Substitutions in a minibinder directed at FabG

The target is the 3-oxoacyl-[acyl-carrier-protein] reductase FabG from a Verrucomicrobiales bacterium, possibly a single domain of it: MIGNAGQANYAASKAGLIGFTKSVAREFASRGITVNALAPGFVETDMTAVLGEDLKAQLLKTIPLNSFGQADDIAQAALFLAGPGARYITGQVLAVDGGMVMS

The starting design is an 89-residue minibinder: SRRRRVRIPLDAPVKVPSRSNVPGKPPVELSVEGDELVVDLDEDPPEGYVNIWVPKPPRKGKPPRIIFARIPANDLDAIEEILAKVLAQ

The site on the target centres on a strand running from Thr34 to Pro40. It is flanked by a helix bearing Leu17, Phe20, Glu27 and Phe28, a loop containing Arg31 and Ile33, and a second helix bearing Ala78, Leu81 and Ala82. Binder residues 66, 68 and 70 pair with the target strand through backbone hydrogen bonds to Leu38, Asn36 and Thr34, respectively, while the binder's helix lies against Phe20 and Phe28. All structures and effects described here come from a prediction model, and real binding may differ. Each candidate is made from, and compared with, the best design so far, termed the parent.

The F68L/A69G/K85P variant shows much poorer predicted binding and has no reliable placement on the target. In the parent, Phe68 rests against target Leu38, Ala78 and Leu81, Ala69 grazes the target strand, and Lys85 forms a salt bridge with target Glu27. Leucine offers less surface than phenylalanine, glycine tends to loosen a strand, and proline disrupts a helix, so any of the three could contribute.

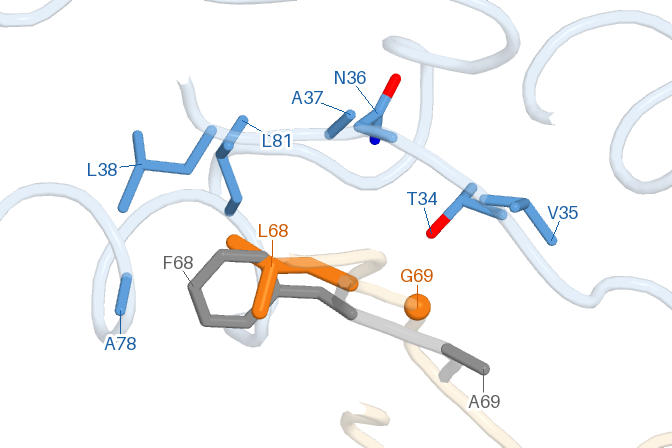
F68L and A69G near target Val35, Leu38, Ala78 and Leu81, with old side chains in gray, new ones in orange and target residues in blue. Each close-up shows one of several predicted models, with close polar atoms joined by dashes; only those that persist from model to model count as bonds in the text.

With R65K/R70V/A78K in place, predicted binding falls sharply, and the complex becomes uncertain. Lysine keeps the charge at position 65, beside target Leu17, but valine cannot reproduce the long reach of Arg70 to target Arg87. The other new lysine, in the binder's helix, brings a positive charge close to target Arg31 and may be repelled.

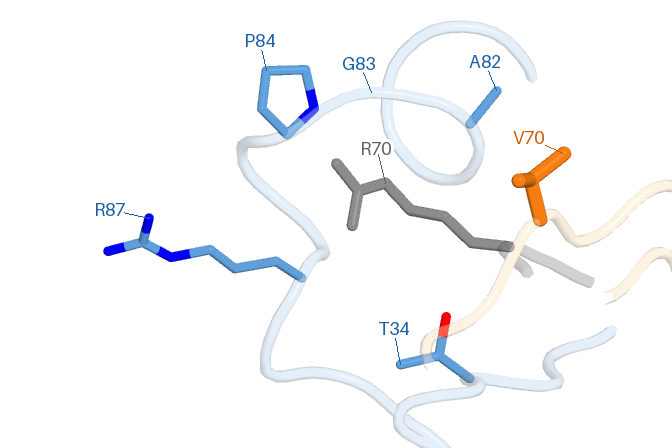
R70V, superimposed on the parent's pose, near target Thr34 and Arg87.

According to the prediction, R65A/I82L makes the binder better at holding the target. Ala65 still touches target Leu17, so that contact needs neither a long side chain nor a charge. Leu82 keeps target Phe28 but gives up Ile33, and binder Lys85 settles against target Glu27. Removing a charge from a nonpolar patch may help, as may leucine's preference for helices, although the two are not tested separately. This candidate becomes the parent.

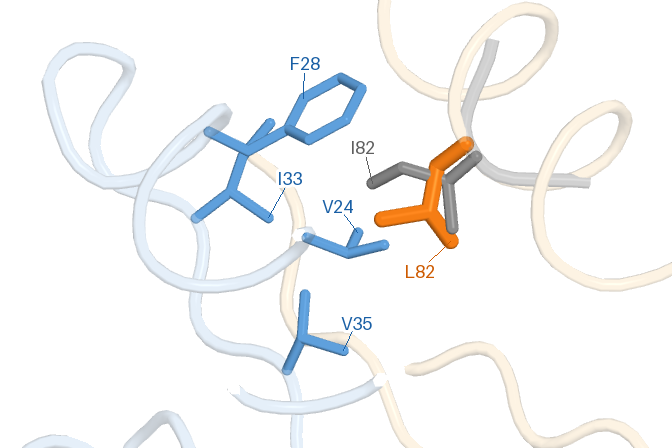
I82L beside target Val24, Phe28 and Ile33.

The A65E/I66L/R70D variant is expected to bind far more weakly, with no dependable bound arrangement. Glu65 would return a charge to the neighbourhood of target Leu17, and Leu66 replaces a strand-favoring isoleucine where the backbone pairs with target Leu38. Asp70 might seem a natural partner for target Arg87, but aspartate is short and poorly suited to strands, and the combination shows no benefit from it.

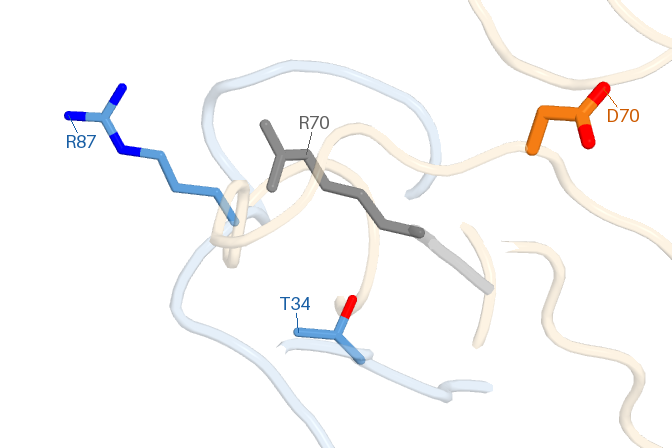
R70D, overlaid on the parent's pose, with target Thr34 and Arg87.

With N51V/W53L/A69L in place, computed binding rises greatly. Asn51 donated a hydrogen bond to the backbone of target Ala82, whereas Val51 makes nonpolar contact with that residue. Leu53 only brushes Ala82, replacing a tryptophan that had no consistent contact in the parent. Leu69 rests on target Val35, which alanine scarcely reached. A closer hydrophobic fit around the paired strands plausibly outweighs the lost polar contacts, which include a bond from binder Gly61 to target Ser13. All three substitutions are carried forward.

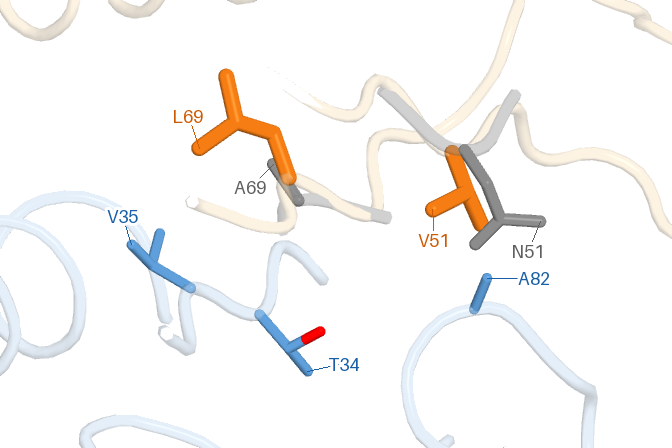
A69L and N51V with target Thr34, Val35 and Ala82.

The model predicts that R70L makes the binder much worse at holding the target. Leu70 preserves the backbone hydrogen bond with target Thr34 but loses the contact with Arg87, and new contacts elsewhere, such as binder Pro46 on target Pro84, do not compensate. Since this substitution stands alone, it points to the Arg70 side chain itself. Two arginines can stack despite their like charges, which may be what leucine cannot imitate.

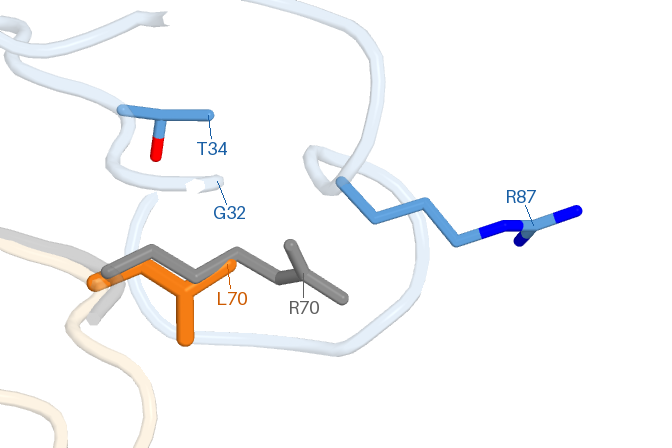
R70L near target Gly32, Thr34 and Arg87.

The I67D/R70N variant shows far poorer modelled binding, and its position on the target is unresolved. Ile67 lies lightly against target Phe20, Val35 and Ala37, a nonpolar environment in which aspartate would probably be costly. Asparagine also removes the arginine that meets target Arg87, and both new residues tend to disfavor strands.

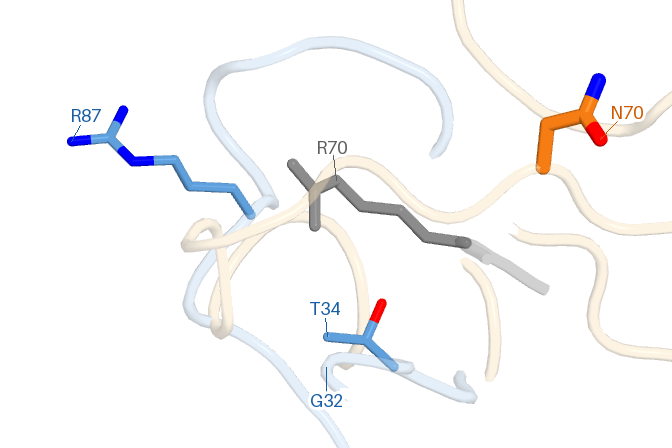
R70N, placed on the parent's pose, near target Gly32, Thr34 and Arg87.

With R70A/I71L/L82M in place, expected binding drops steeply and no convincing complex emerges. Ile71 and Leu82 sit on target Ile33 and Phe28, respectively, and their replacements remain hydrophobic. Alanine removes nearly all of the side chain at position 70, which is the likeliest cause given R70L, though the other two changes cannot be cleared.

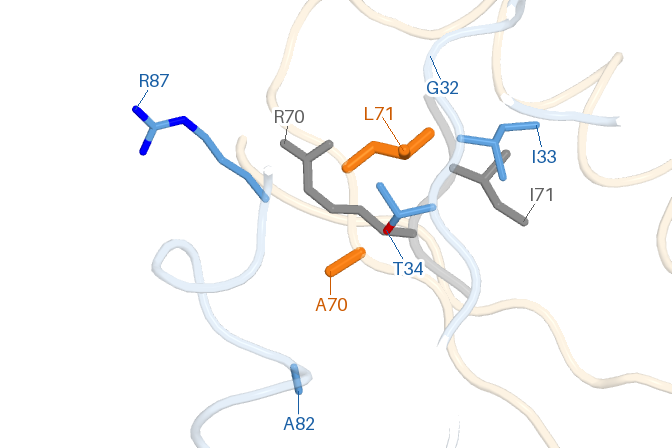
R70A and I71L, superimposed on the parent's pose, with target Ile33, Thr34 and Arg87.

In the prediction, I66L/F68Q/R70K leaves the binder far less able to hold the target, without a well-defined pose. All three positions supply backbone bonds to the target strand. Glutamine puts a polar amide where Phe68 covers target Leu38, Ala78, Leu81 and Ala82. Lysine retains the charge of Arg70 but lacks its flat guanidinium group; whether it could serve alone is not established.

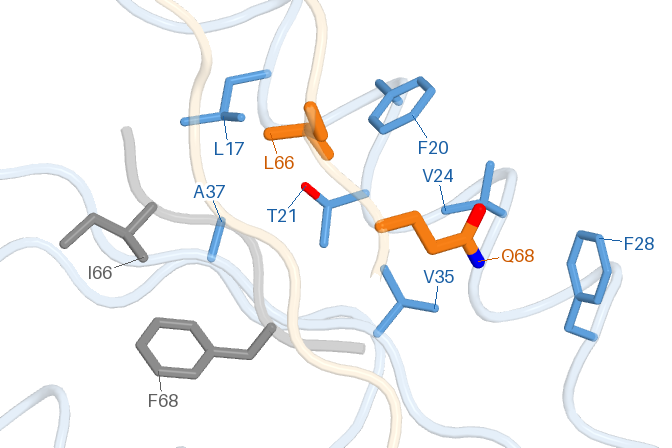
F68Q and I66L, overlaid on the parent's pose, with target Leu17, Phe20, Val35 and Ala37 among the residues drawn.

The P55I variant shows much better predicted binding. Neither proline nor isoleucine at this position makes a lasting contact with the target, so the effect appears indirect. Isoleucine restores a backbone amide hydrogen and suits a strand, and it may steady the binder's own sheet. Binder Phe68 gains target Ala37, binder Ala78 gains target Phe28, and binder Leu82 regains target Ile33, while the salt bridge from Lys85 to target Glu27 disappears. This candidate is the new parent.

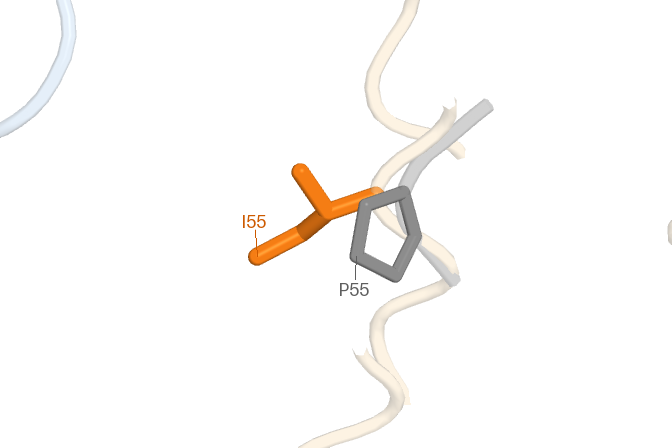
P55I, with no target residue near enough to be drawn.

With D75Q in place, modelled binding falls markedly. Asp75 forms a salt bridge with target Arg31; neutral Gln75 still touches that arginine but cannot pair with its charge. Binder Phe68 also loses target Ala37. The bridge between Lys85 and target Glu27 returns without rescuing the candidate, suggesting that the Arg31 pair matters more.

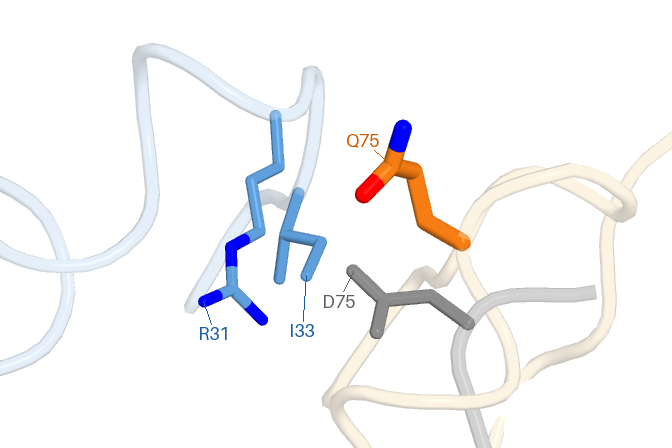
D75Q beside target Arg31 and Ile33.

According to the model, D75F/E81K/L82S makes the binder much worse at holding the target, and the two chains have no trustworthy arrangement. Phenylalanine removes the charge facing target Arg31, and serine strips away the hydrophobic side chain lying on target Phe28 and Ile33. Lys81 could relieve the like-charge proximity of binder Glu81 to target Glu27, but any such benefit is hidden.

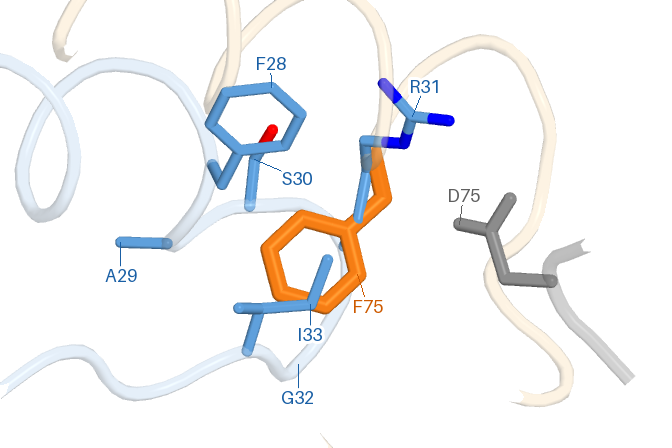
D75F, placed on the parent's pose, near target Phe28, Arg31 and Ile33.

The I67V/D75Y variant is predicted to bind far more poorly, and its docking is uncertain. Valine is a modest trimming of Ile67, which only skims target Leu17 and the target strand. Tyrosine abolishes the salt bridge to target Arg31 and, in view of D75Q, is the more probable cause.

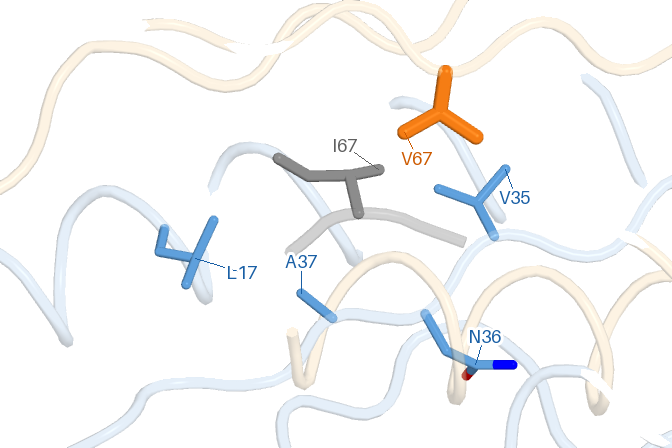
I67V, superimposed on the parent's pose, with target Leu17, Val35, Asn36 and Ala37.

With P63F/F68Y/R70E in place, computed binding declines sharply, leaving no credible bound structure. Phe63 replaces a loop proline that rests on target Ser13, and Tyr68 adds a hydroxyl to a ring in largely nonpolar surroundings. Glu70 offers a charge opposite to that of target Arg87, yet, as with aspartate, no advantage is apparent in combination.

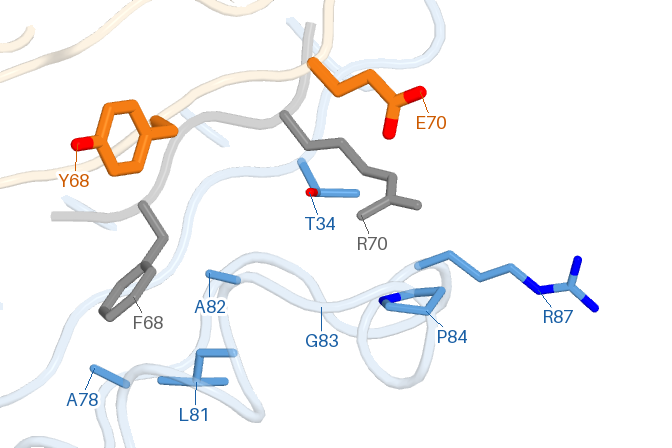
F68Y and R70E, overlaid on the parent's pose, near target Ala78, Leu81, Ala82 and Arg87.

By the prediction, L69F/I71T makes the binder neither appreciably better nor worse at holding the target. Phe69 takes over the contact with target Val35, Thr71 keeps the one with Ile33, and binder Ile67 now rests on target Leu17. Threonine shares isoleucine's branched shape, which may explain the tolerance, although opposing effects could also cancel. The parent is retained.

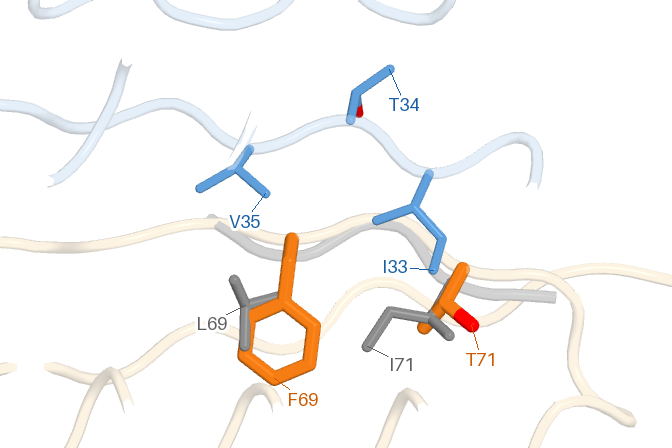
L69F and I71T against target Ile33, Thr34 and Val35.

The V51I/L69T/E81W variant shows much weaker predicted binding and cannot be placed reliably. Isoleucine adds bulk against target Ala82, threonine offers target Val35 a smaller and more polar partner than leucine, and tryptophan may crowd target Phe28. The individual contributions are unresolved.

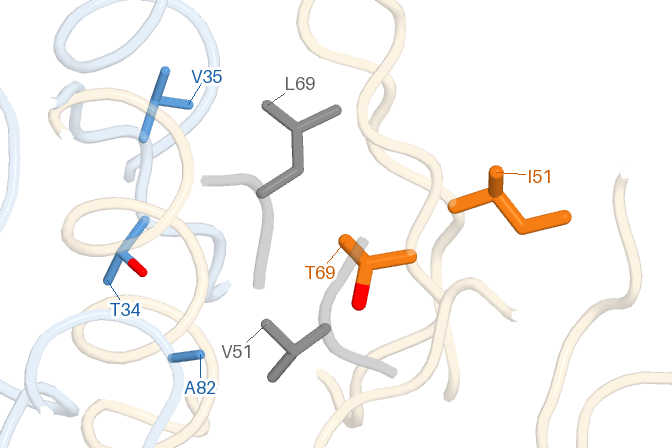
V51I and L69T, placed on the parent's pose, with target Thr34, Val35 and Ala82.

With R70Y/Q89D in place, expected binding falls a long way, and the interface is no longer well defined. Tyrosine presents a flat ring that might stack on target Arg87, but there is no sign that it does so. Asp89 also brings a negative charge to where glutamine lay on target Phe20.

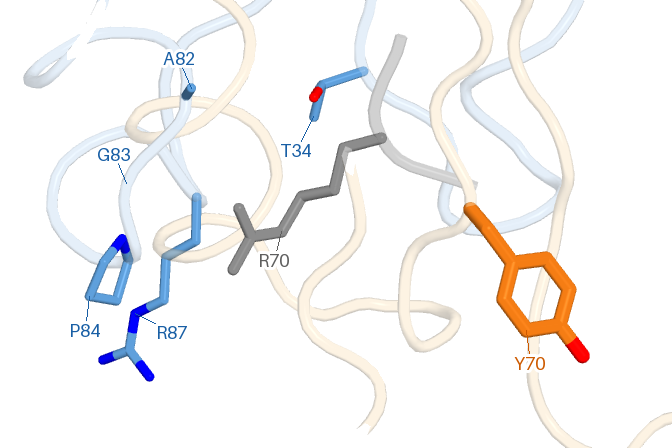
R70Y, superimposed on the parent's pose, near target Thr34, Pro84 and Arg87.

The prediction is that L82F/V86Q makes the binder far worse at holding the target, with no secure pose. Leu82 fits against target Phe28 and Ile33, where phenylalanine may be too bulky. Val86 covers target Phe20, for which polar glutamine is probably a poorer partner.

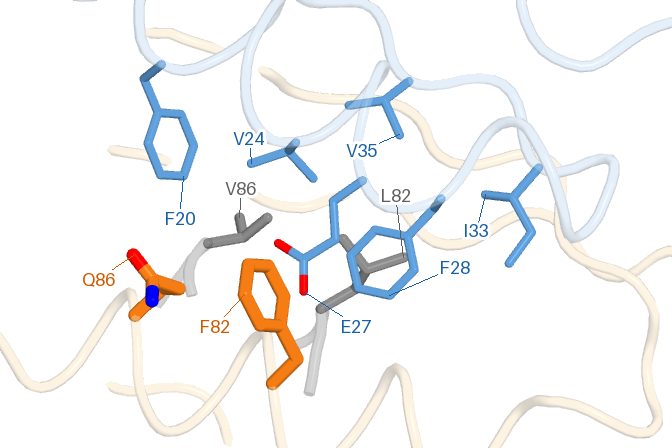
L82F and V86Q near target Phe20, Val24, Phe28 and Ile33.

The best design overall is the P55I candidate, which carries N51V/W53L/P55I/R65A/A69L/I82L relative to the start. It has a confidently modelled interface and far better predicted binding than the starting design. Its sequence is: SRRRRVRIPLDAPVKVPSRSNVPGKPPVELSVEGDELVVDLDEDPPEGYVVILVIKPPRKGKPPAIIFLRIPANDLDAIEELLAKVLAQ

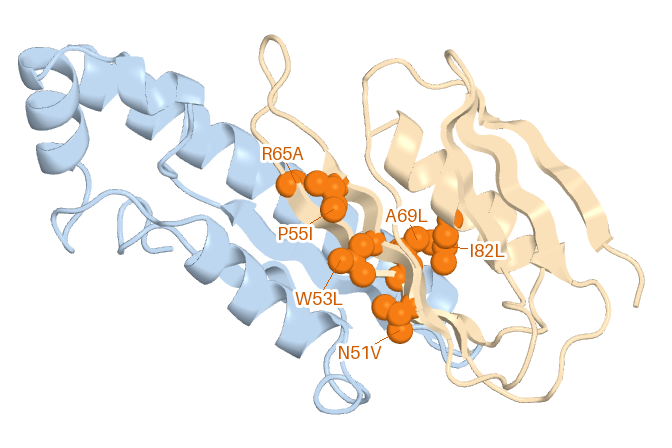
The final complex, with the target in pale blue, the binder in pale orange and side chains that differ from the start as orange spheres.

The predictions favor a binder that pairs with the target strand through positions 66, 68 and 70 and covers the surrounding hydrophobic surface. The best design does this with Phe68 against target Leu38, Ala78, Leu81 and Ala82, valine at 51 against target Ala82, and a sizeable nonpolar residue at 69 against target Val35. On the binder's helix, Leu82 meets target Phe28 and Ile33, and Val86 meets target Phe20. Alanine suffices at 65, and isoleucine is preferred to proline at 55, away from the interface.

Two charged residues have direct support from single substitutions: Arg70, against target Arg87, and Asp75, paired with target Arg31. Every candidate that replaces either is predicted to bind much worse, whereas the bridge from Lys85 to target Glu27 appears dispensable. The predictions also argue against polar residues on the hydrophobic contacts, extra bulk at 82, and residues that disturb the binder's strand or helix, although that evidence comes from combined substitutions.